Engineer: Which surface does this nanobody cover on the Beggiatoa UPF0225 protein BegalDRAFT_1603?

The target is: MPKKPLINPCPCGSERPLQQCCLLYMQGEVFPPTAEALMRSRYTAYVLGNTDYLRATWHPETCPTTLNLTEAHRWTRLQIVKTQAGSATETQGVVHFKAYYKLPTGRGGRLEEISHFVRIGQQWFYVDGQLCE

The starting binder is: QVKLQESGGGLVQPGESLTLSCAVSVRLSGFTLVGWYRQAPGKQREMVASIDSDGSTEYLDSVKGRFTVSRDNTKNTVKLQMNSLKPEDTAIYYCNAILIKRMQFNSYWGQGTQVTVSS

Backbone model:
């Protein structure tokens, strides 16, 4: 039996509707419970141009003064490669991911990063990342 | 601060050549895509030529074979060699560079340099 297509699938690639996935986090209804969940929600925020959520989930010591999301439509896919720690009971987490994009020429490329997260209280924050390759 | 500075524009006759140069204030090798756009009065800005970090180039169909884009990462410059110029090439030419960092497409533009090909 073919599966019914999802209406408005979440950009993070979870295969859940956006309203039942990253939007819950972006609307503040619940906090992401893991570093991976935060990473997925931040990717979705980049795709949707939600600068308030990006700043609210950025560690204050590392948050950039400016964000430019005018080209956000170029992100096409997220792949989580692996995680280290970052569970709901931990305070440190690492997420290794690939984010795919299209250049104005139409050619594809990818950004690959190992990102570091910390949990303060019940809330995970993005700290920084290192580009791979 | 990333700054792009174009030079080399001017007034020429049909069939002549010009070389545009773009000086980039930071290490050019970090940019994902660099190139040239142009905008004639009353028209939308269009991509003319681009070169990516792998050296692959793309050209607007109407300039293929006449224009050549190149980059020199040691001198932090991007060049556009324009041969066999035609009146329809008249426009302001803009250098553009795209840096992908922190999941942002950071697009930087120069101020433009006028190229006028007399009719």

Analyst: It covers a largely aromatic patch including target Y43, Y46, W75, F97 and L111, plus the stretch from Y101 to R107. The structures and binding changes are all computed predictions, unchecked by experiment. Numbering runs sequentially along each chain and follows no antibody scheme.

Engineer: What does S50N+I100T do?

Analyst: Binder S50, in CDR2, grazes target T105, while I100, in CDR3, rests against target W75 and Y101. The mutant is predicted to bind far worse and is dropped. No reliable bound structure emerges. A polar threonine may suit those rings poorly, but either mutation could be responsible.

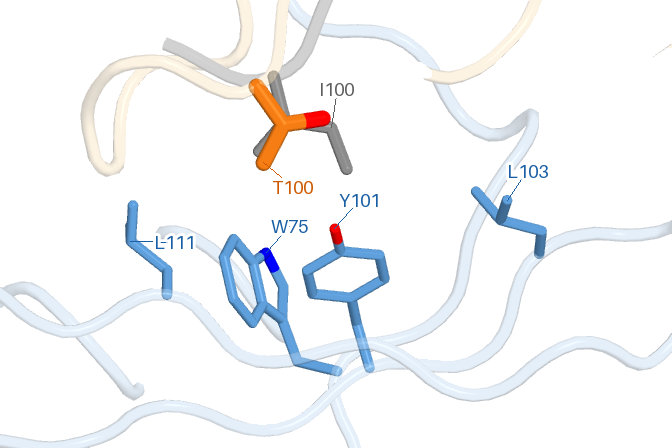
I100T is shown with the old side chain gray, the new one orange, and target W75, Y101, L103 and L111 blue. These views use one predicted model apiece and draw its polar contacts as dashes; some don't hold up in repeat predictions, and the text doesn't count them.

Engineer: What about M103L, in CDR3?

Analyst: The methionine sits among target Y43, Y46, W75, F97 and L111, with a backbone hydrogen bond to W75. Predicted affinity rises, making this the current lead. Leucine keeps those contacts, and its less flexible side chain may fit the pocket better. Nearby, binder I100 gains target L111, R102 trades target W58 for a backbone bond to E113, and Q104 shifts from target L67 to Y46.

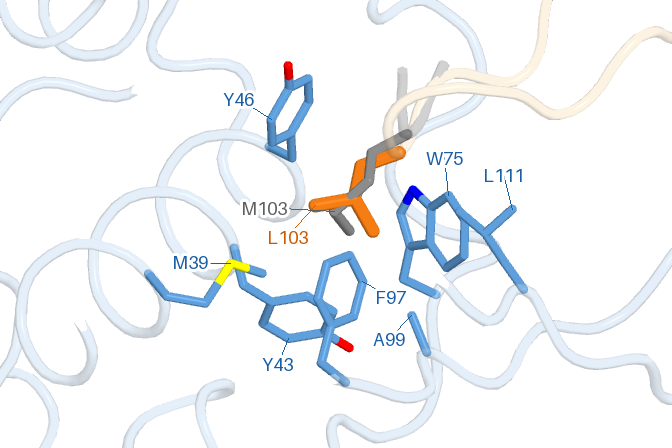
M103L is shown among target Y43, Y46, W75, F97 and L111.

Engineer: And L103S at the same position?

Analyst: That replaces the leucine filling the aromatic pocket. The mutant badly underperforms in silico, with no dependable binding mode. Serine is probably too small and polar for this space.

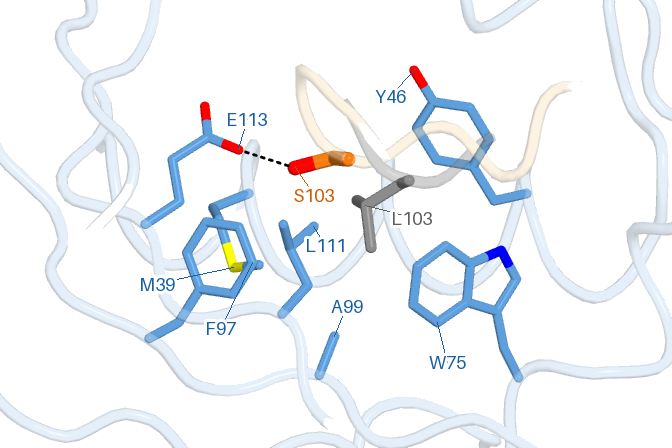
L103S is shown with target Y46, W75, F97 and L111.

Engineer: How does E58M+S107Y fare?

Analyst: In the current lead, E58 of CDR2 touches target T105 and forms a salt bridge with target R107. Binder S107, in CDR3, has no lasting partner. The pair is predicted to be helpful and is carried forward. M58 keeps the T105 contact without the bridge, Y107 reaches target E71, and binder L33 loses target P104. Added contact from the tyrosine might explain the gain, but neither mutation is tested alone.

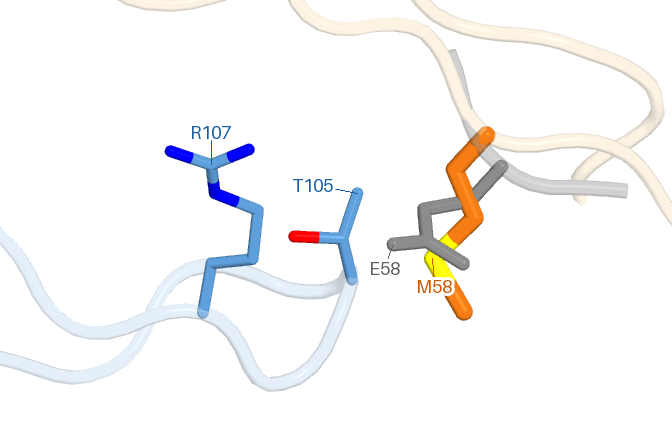
E58M is shown beside target T105 and R107.

Engineer: What happens with Q104Y?

Analyst: This CDR3 glutamine lies against target Y46. Predicted affinity falls, so glutamine stays. Tyrosine meets target L67 and L69 instead, and binder R102 adds a hydrogen bond to the backbone of target G129. The ring may be too bulky to sit where glutamine does.

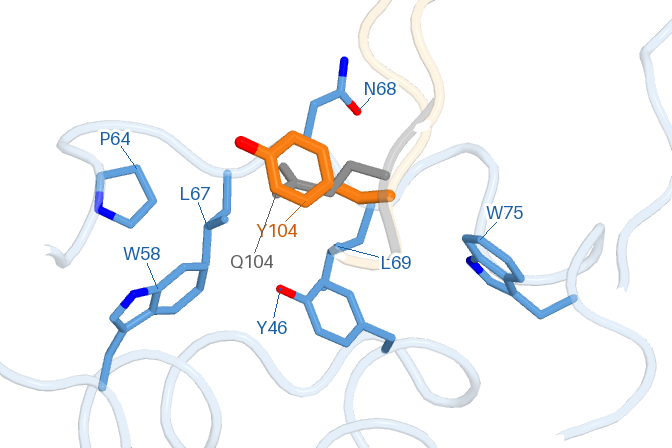
Q104Y is shown near target Y46, L67, N68 and L69.

Engineer: What about T32N, in CDR1?

Analyst: The threonine now only brushes target Y101 and L103. This mutant outperforms the current lead in silico and replaces it. Asparagine hydrogen-bonds to target Y101, binder L33 regains target P104, and binder S56 settles against target R107. The amide probably reaches a partner that the shorter threonine cannot bond to.

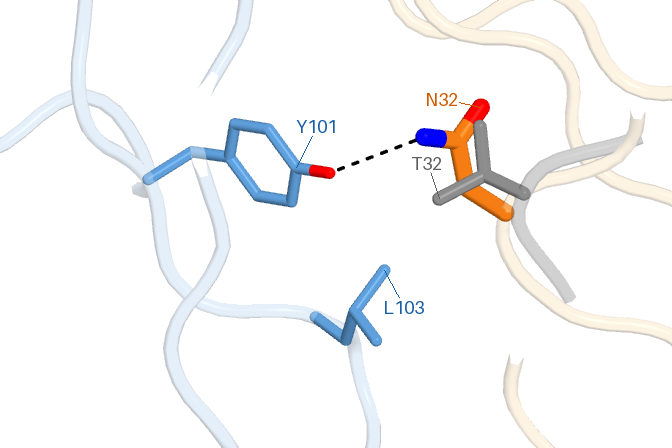
T32N is shown next to target Y101 and L103.

Engineer: And I100V?

Analyst: Binder I100 contacts target W75, Y101 and L111. Shortening it is predicted to be harmless but no improvement, so isoleucine remains. Valine holds all three contacts, suggesting that a slightly smaller nonpolar branch is enough.

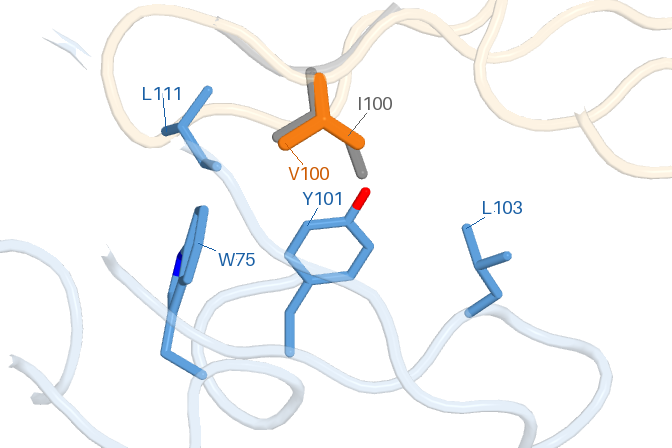
I100V is shown with target W75, Y101 and L111.

Engineer: What does S56D do in CDR2?

Analyst: The serine leans on target R107 and hydrogen-bonds to it. The mutant is predicted to bind worse and is set aside. Despite its opposite charge, aspartate makes only a backbone hydrogen bond to that arginine. Binder L33, S50 and M58 gain contacts with the arginine, while N32 loses target Y101 and L33 loses target P104 and T105. That rearrangement may cost more than it returns.

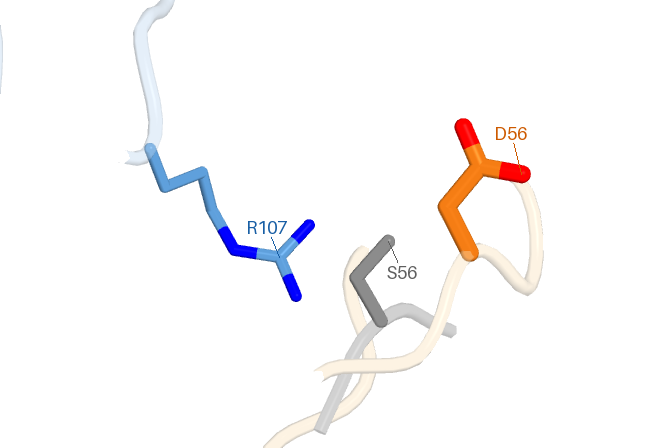
S56D is shown beside target R107.

Engineer: And R102S, in CDR3?

Analyst: The arginine forms a salt bridge with target D128 and backbone hydrogen bonds to target Y46 and E113. Replacing it is predicted to be harmful, so it stays. Serine keeps the backbone bonds but loses the charge pair, a likely cause. Contacts also gather around target R107 again, as binder N32 and L33 lose the same partners as with S56D.

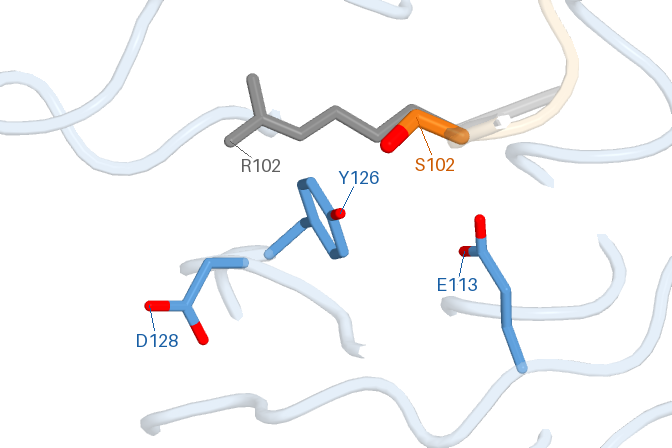
R102S is shown with target E113, Y126 and D128.

Engineer: How about S50T?

Analyst: Binder S50 makes only glancing contact with target T105. Predicted affinity is essentially unchanged, and the current lead stands. Threonine touches just as lightly, so its extra methyl seems to add little.

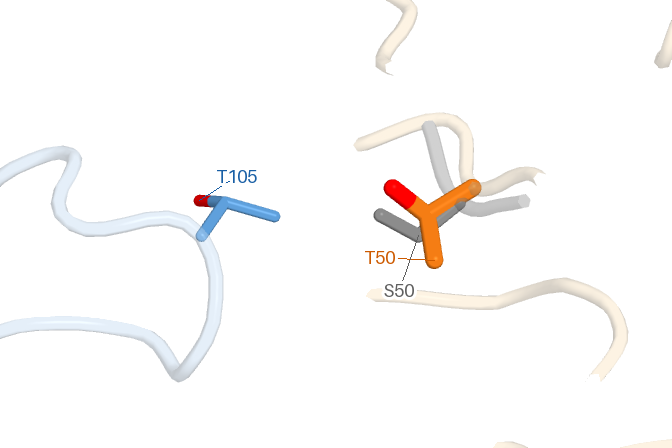
S50T is shown near target T105.

Engineer: What comes of D52E?

Analyst: This CDR2 aspartate forms a salt bridge with target R107. The mutant performs about the same in silico and is not adopted. Glutamate keeps the bridge and lies against target L103 and R107, but binder L33 loses target P104 and S56 loses its packing against the arginine. The gains and losses may cancel.

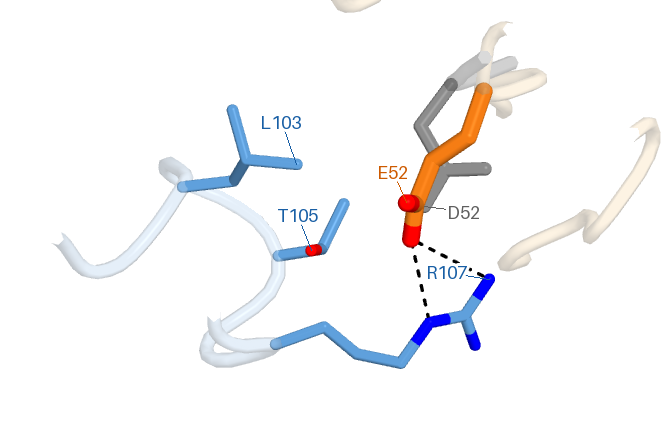
D52E is shown with target L103, T105 and R107.

Engineer: And Y107R on the binder?

Analyst: The tyrosine rests on target E71. The swap is predicted to be neutral, so tyrosine is retained. Arginine keeps that contact and adds a salt bridge to E71, but also comes near target R74. Repulsion between the positive charges plausibly offsets the attraction.

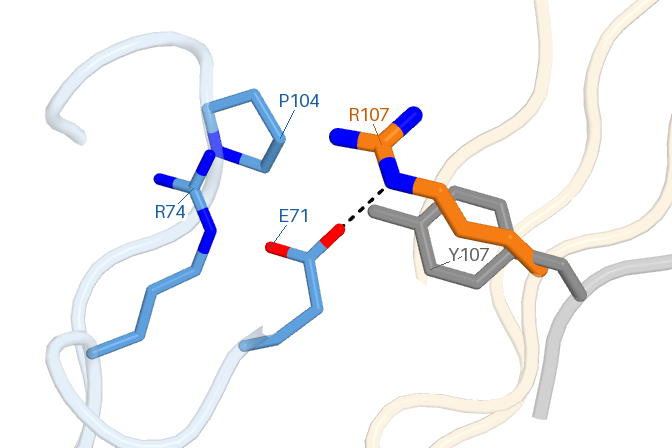
Y107R is shown near target E71, R74 and P104.

Engineer: What about M58D+F105E?

Analyst: Binder M58 touches target T105, and F105, in CDR3, nestles among target E71, R74, W75 and Y101. Predicted affinity falls sharply, and the pair is discarded. E105 instead hydrogen-bonds to target A72 and H73, D58 touches target P104 and T105, and binder D52 loses its salt bridge. Removing the phenyl ring from its aromatic neighbours is a plausible cause, though the two mutations cannot be separated.

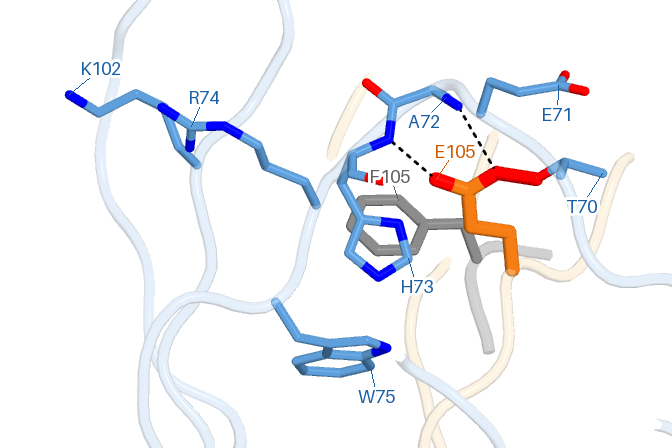
F105E is shown with target E71, A72, H73, R74 and W75.

Engineer: How does I98L+R102S compare?

Analyst: I98, in CDR3, contacts target P104, and R102 pairs with target D128. The mutant underperforms in silico and is not kept. L98 moves to target L103, while S102 retains only its backbone bonds. R102S alone is also unfavorable and disturbs binder N32 and L33 similarly, so it could account for this. The effect of I98L remains unclear.

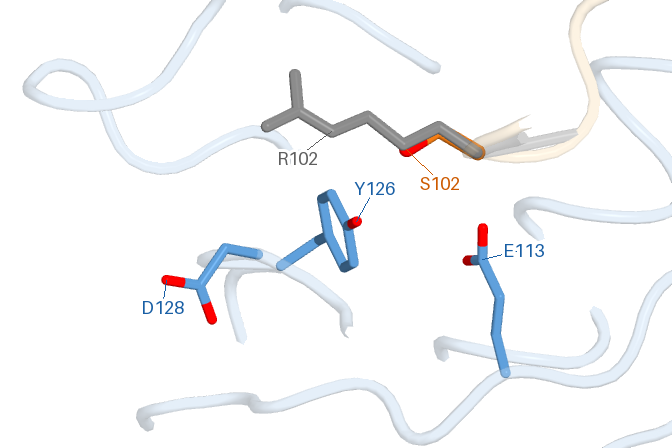
R102S is shown near target E113, Y126 and D128.

Engineer: What does S56M do?

Analyst: Binder S56 has both a hydrogen bond and close contact with target R107. The mutant is predicted to bind about as well, leaving the current lead in place. Methionine lies along the arginine without the bond, so that bond appears replaceable.

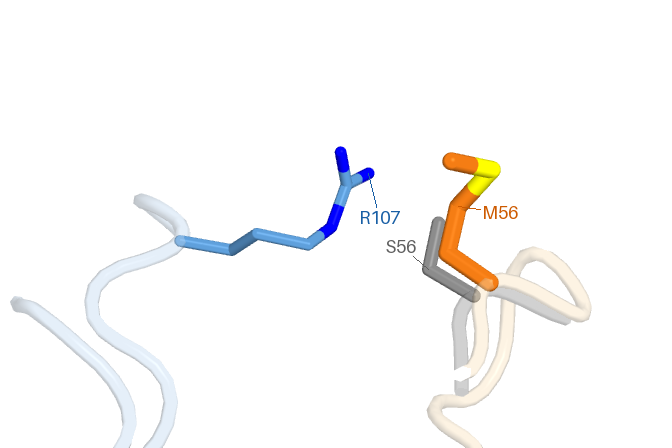
S56M is shown alongside target R107.

Engineer: And S56D+R102S together?

Analyst: Binder S56 engages target R107, and R102 bridges to target D128. The combination is predicted to be harmful, as each mutation is alone, and is dropped. D56 hardly reaches the arginine, the D128 bridge is gone, and binder N32 again loses target Y101. Neither mutation appears to compensate for the other.

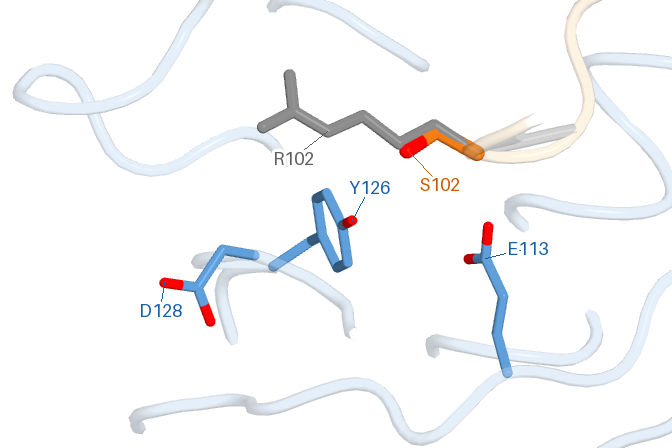
R102S is shown beside target E113, Y126 and D128.

Engineer: What about L103Q on the binder?

Analyst: The leucine contacts target Y43, Y46, W75, F97 and L111. The mutant is predicted to bind much worse, so leucine stays. Glutamine loses F97, L111 and the backbone bond to W75, and binder I100 also loses W75. Since glutamine is roughly leucine's size, this and the serine result suggest that the pocket needs nonpolar character as well as bulk.

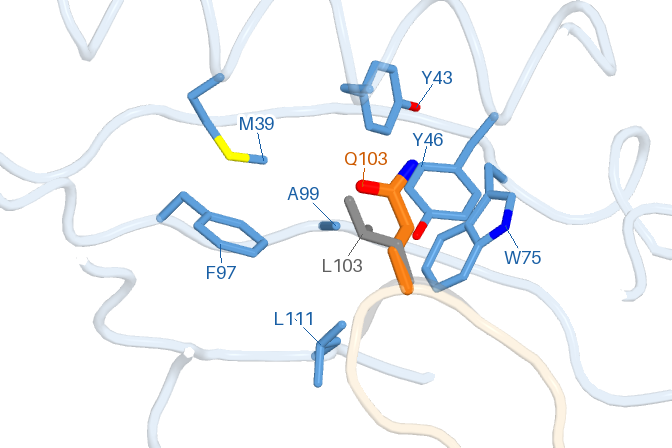
L103Q is shown among target Y43, Y46, W75, F97 and L111.

Engineer: And Y107D?

Analyst: Binder Y107 sits against target E71. Predicted affinity falls, and tyrosine is kept. Aspartate gives up that packing and puts a negative charge near the glutamate, which probably repels it.

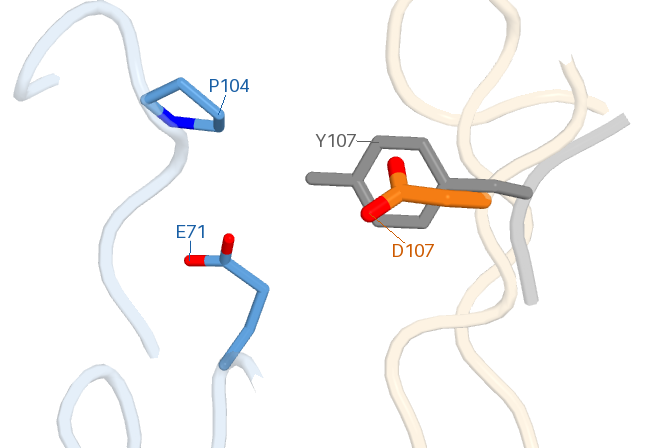
Y107D is shown with target E71 and P104.

Engineer: Which design is best overall?

Analyst: The one carrying T32N+E58M+M103L+S107Y. It is predicted to bind far better than the starting binder, and its interface is modelled with confidence.

Its sequence is: QVKLQESGGGLVQPGESLTLSCAVSVRLSGFNLVGWYRQAPGKQREMVASIDSDGSTMYLDSVKGRFTVSRDNTKNTVKLQMNSLKPEDTAIYYCNAILIKRLQFNYYWGQGTQVTVSS

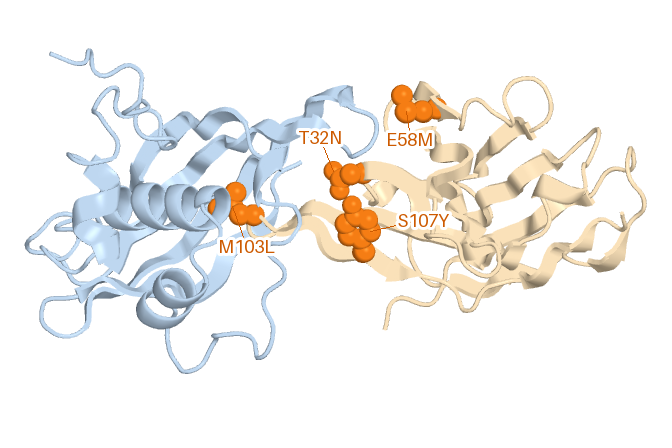
The whole final complex is shown with the target pale blue, the binder pale orange, and side chains that differ from the start as orange spheres.

Engineer: So what does this target want from a binder?

Analyst: The predictions favor a nonpolar CDR3 core. That means leucine at binder position 103 in the aromatic pocket, isoleucine or valine at 100 against target W75 and Y101, and probably phenylalanine at 105. Beside these, they favor arginine at 102 to pair with target D128, and glutamine over tyrosine at 104.

Around that core, they favor asparagine at binder position 32 to hydrogen-bond with target Y101. Either acidic residue serves at 52 opposite target R107, and either tyrosine or arginine at binder 107 beside target E71. Methionine at 58 is supported only together with Y107.

They argue against polar side chains at binder 103, serine at 102, and aspartate at 56 or 107, as well as the pairs S50N+I100T and M58D+F105E. A nearby opposite charge is not enough to raise predicted affinity, since a new charge must also suit its other neighbours and preserve the surrounding contacts.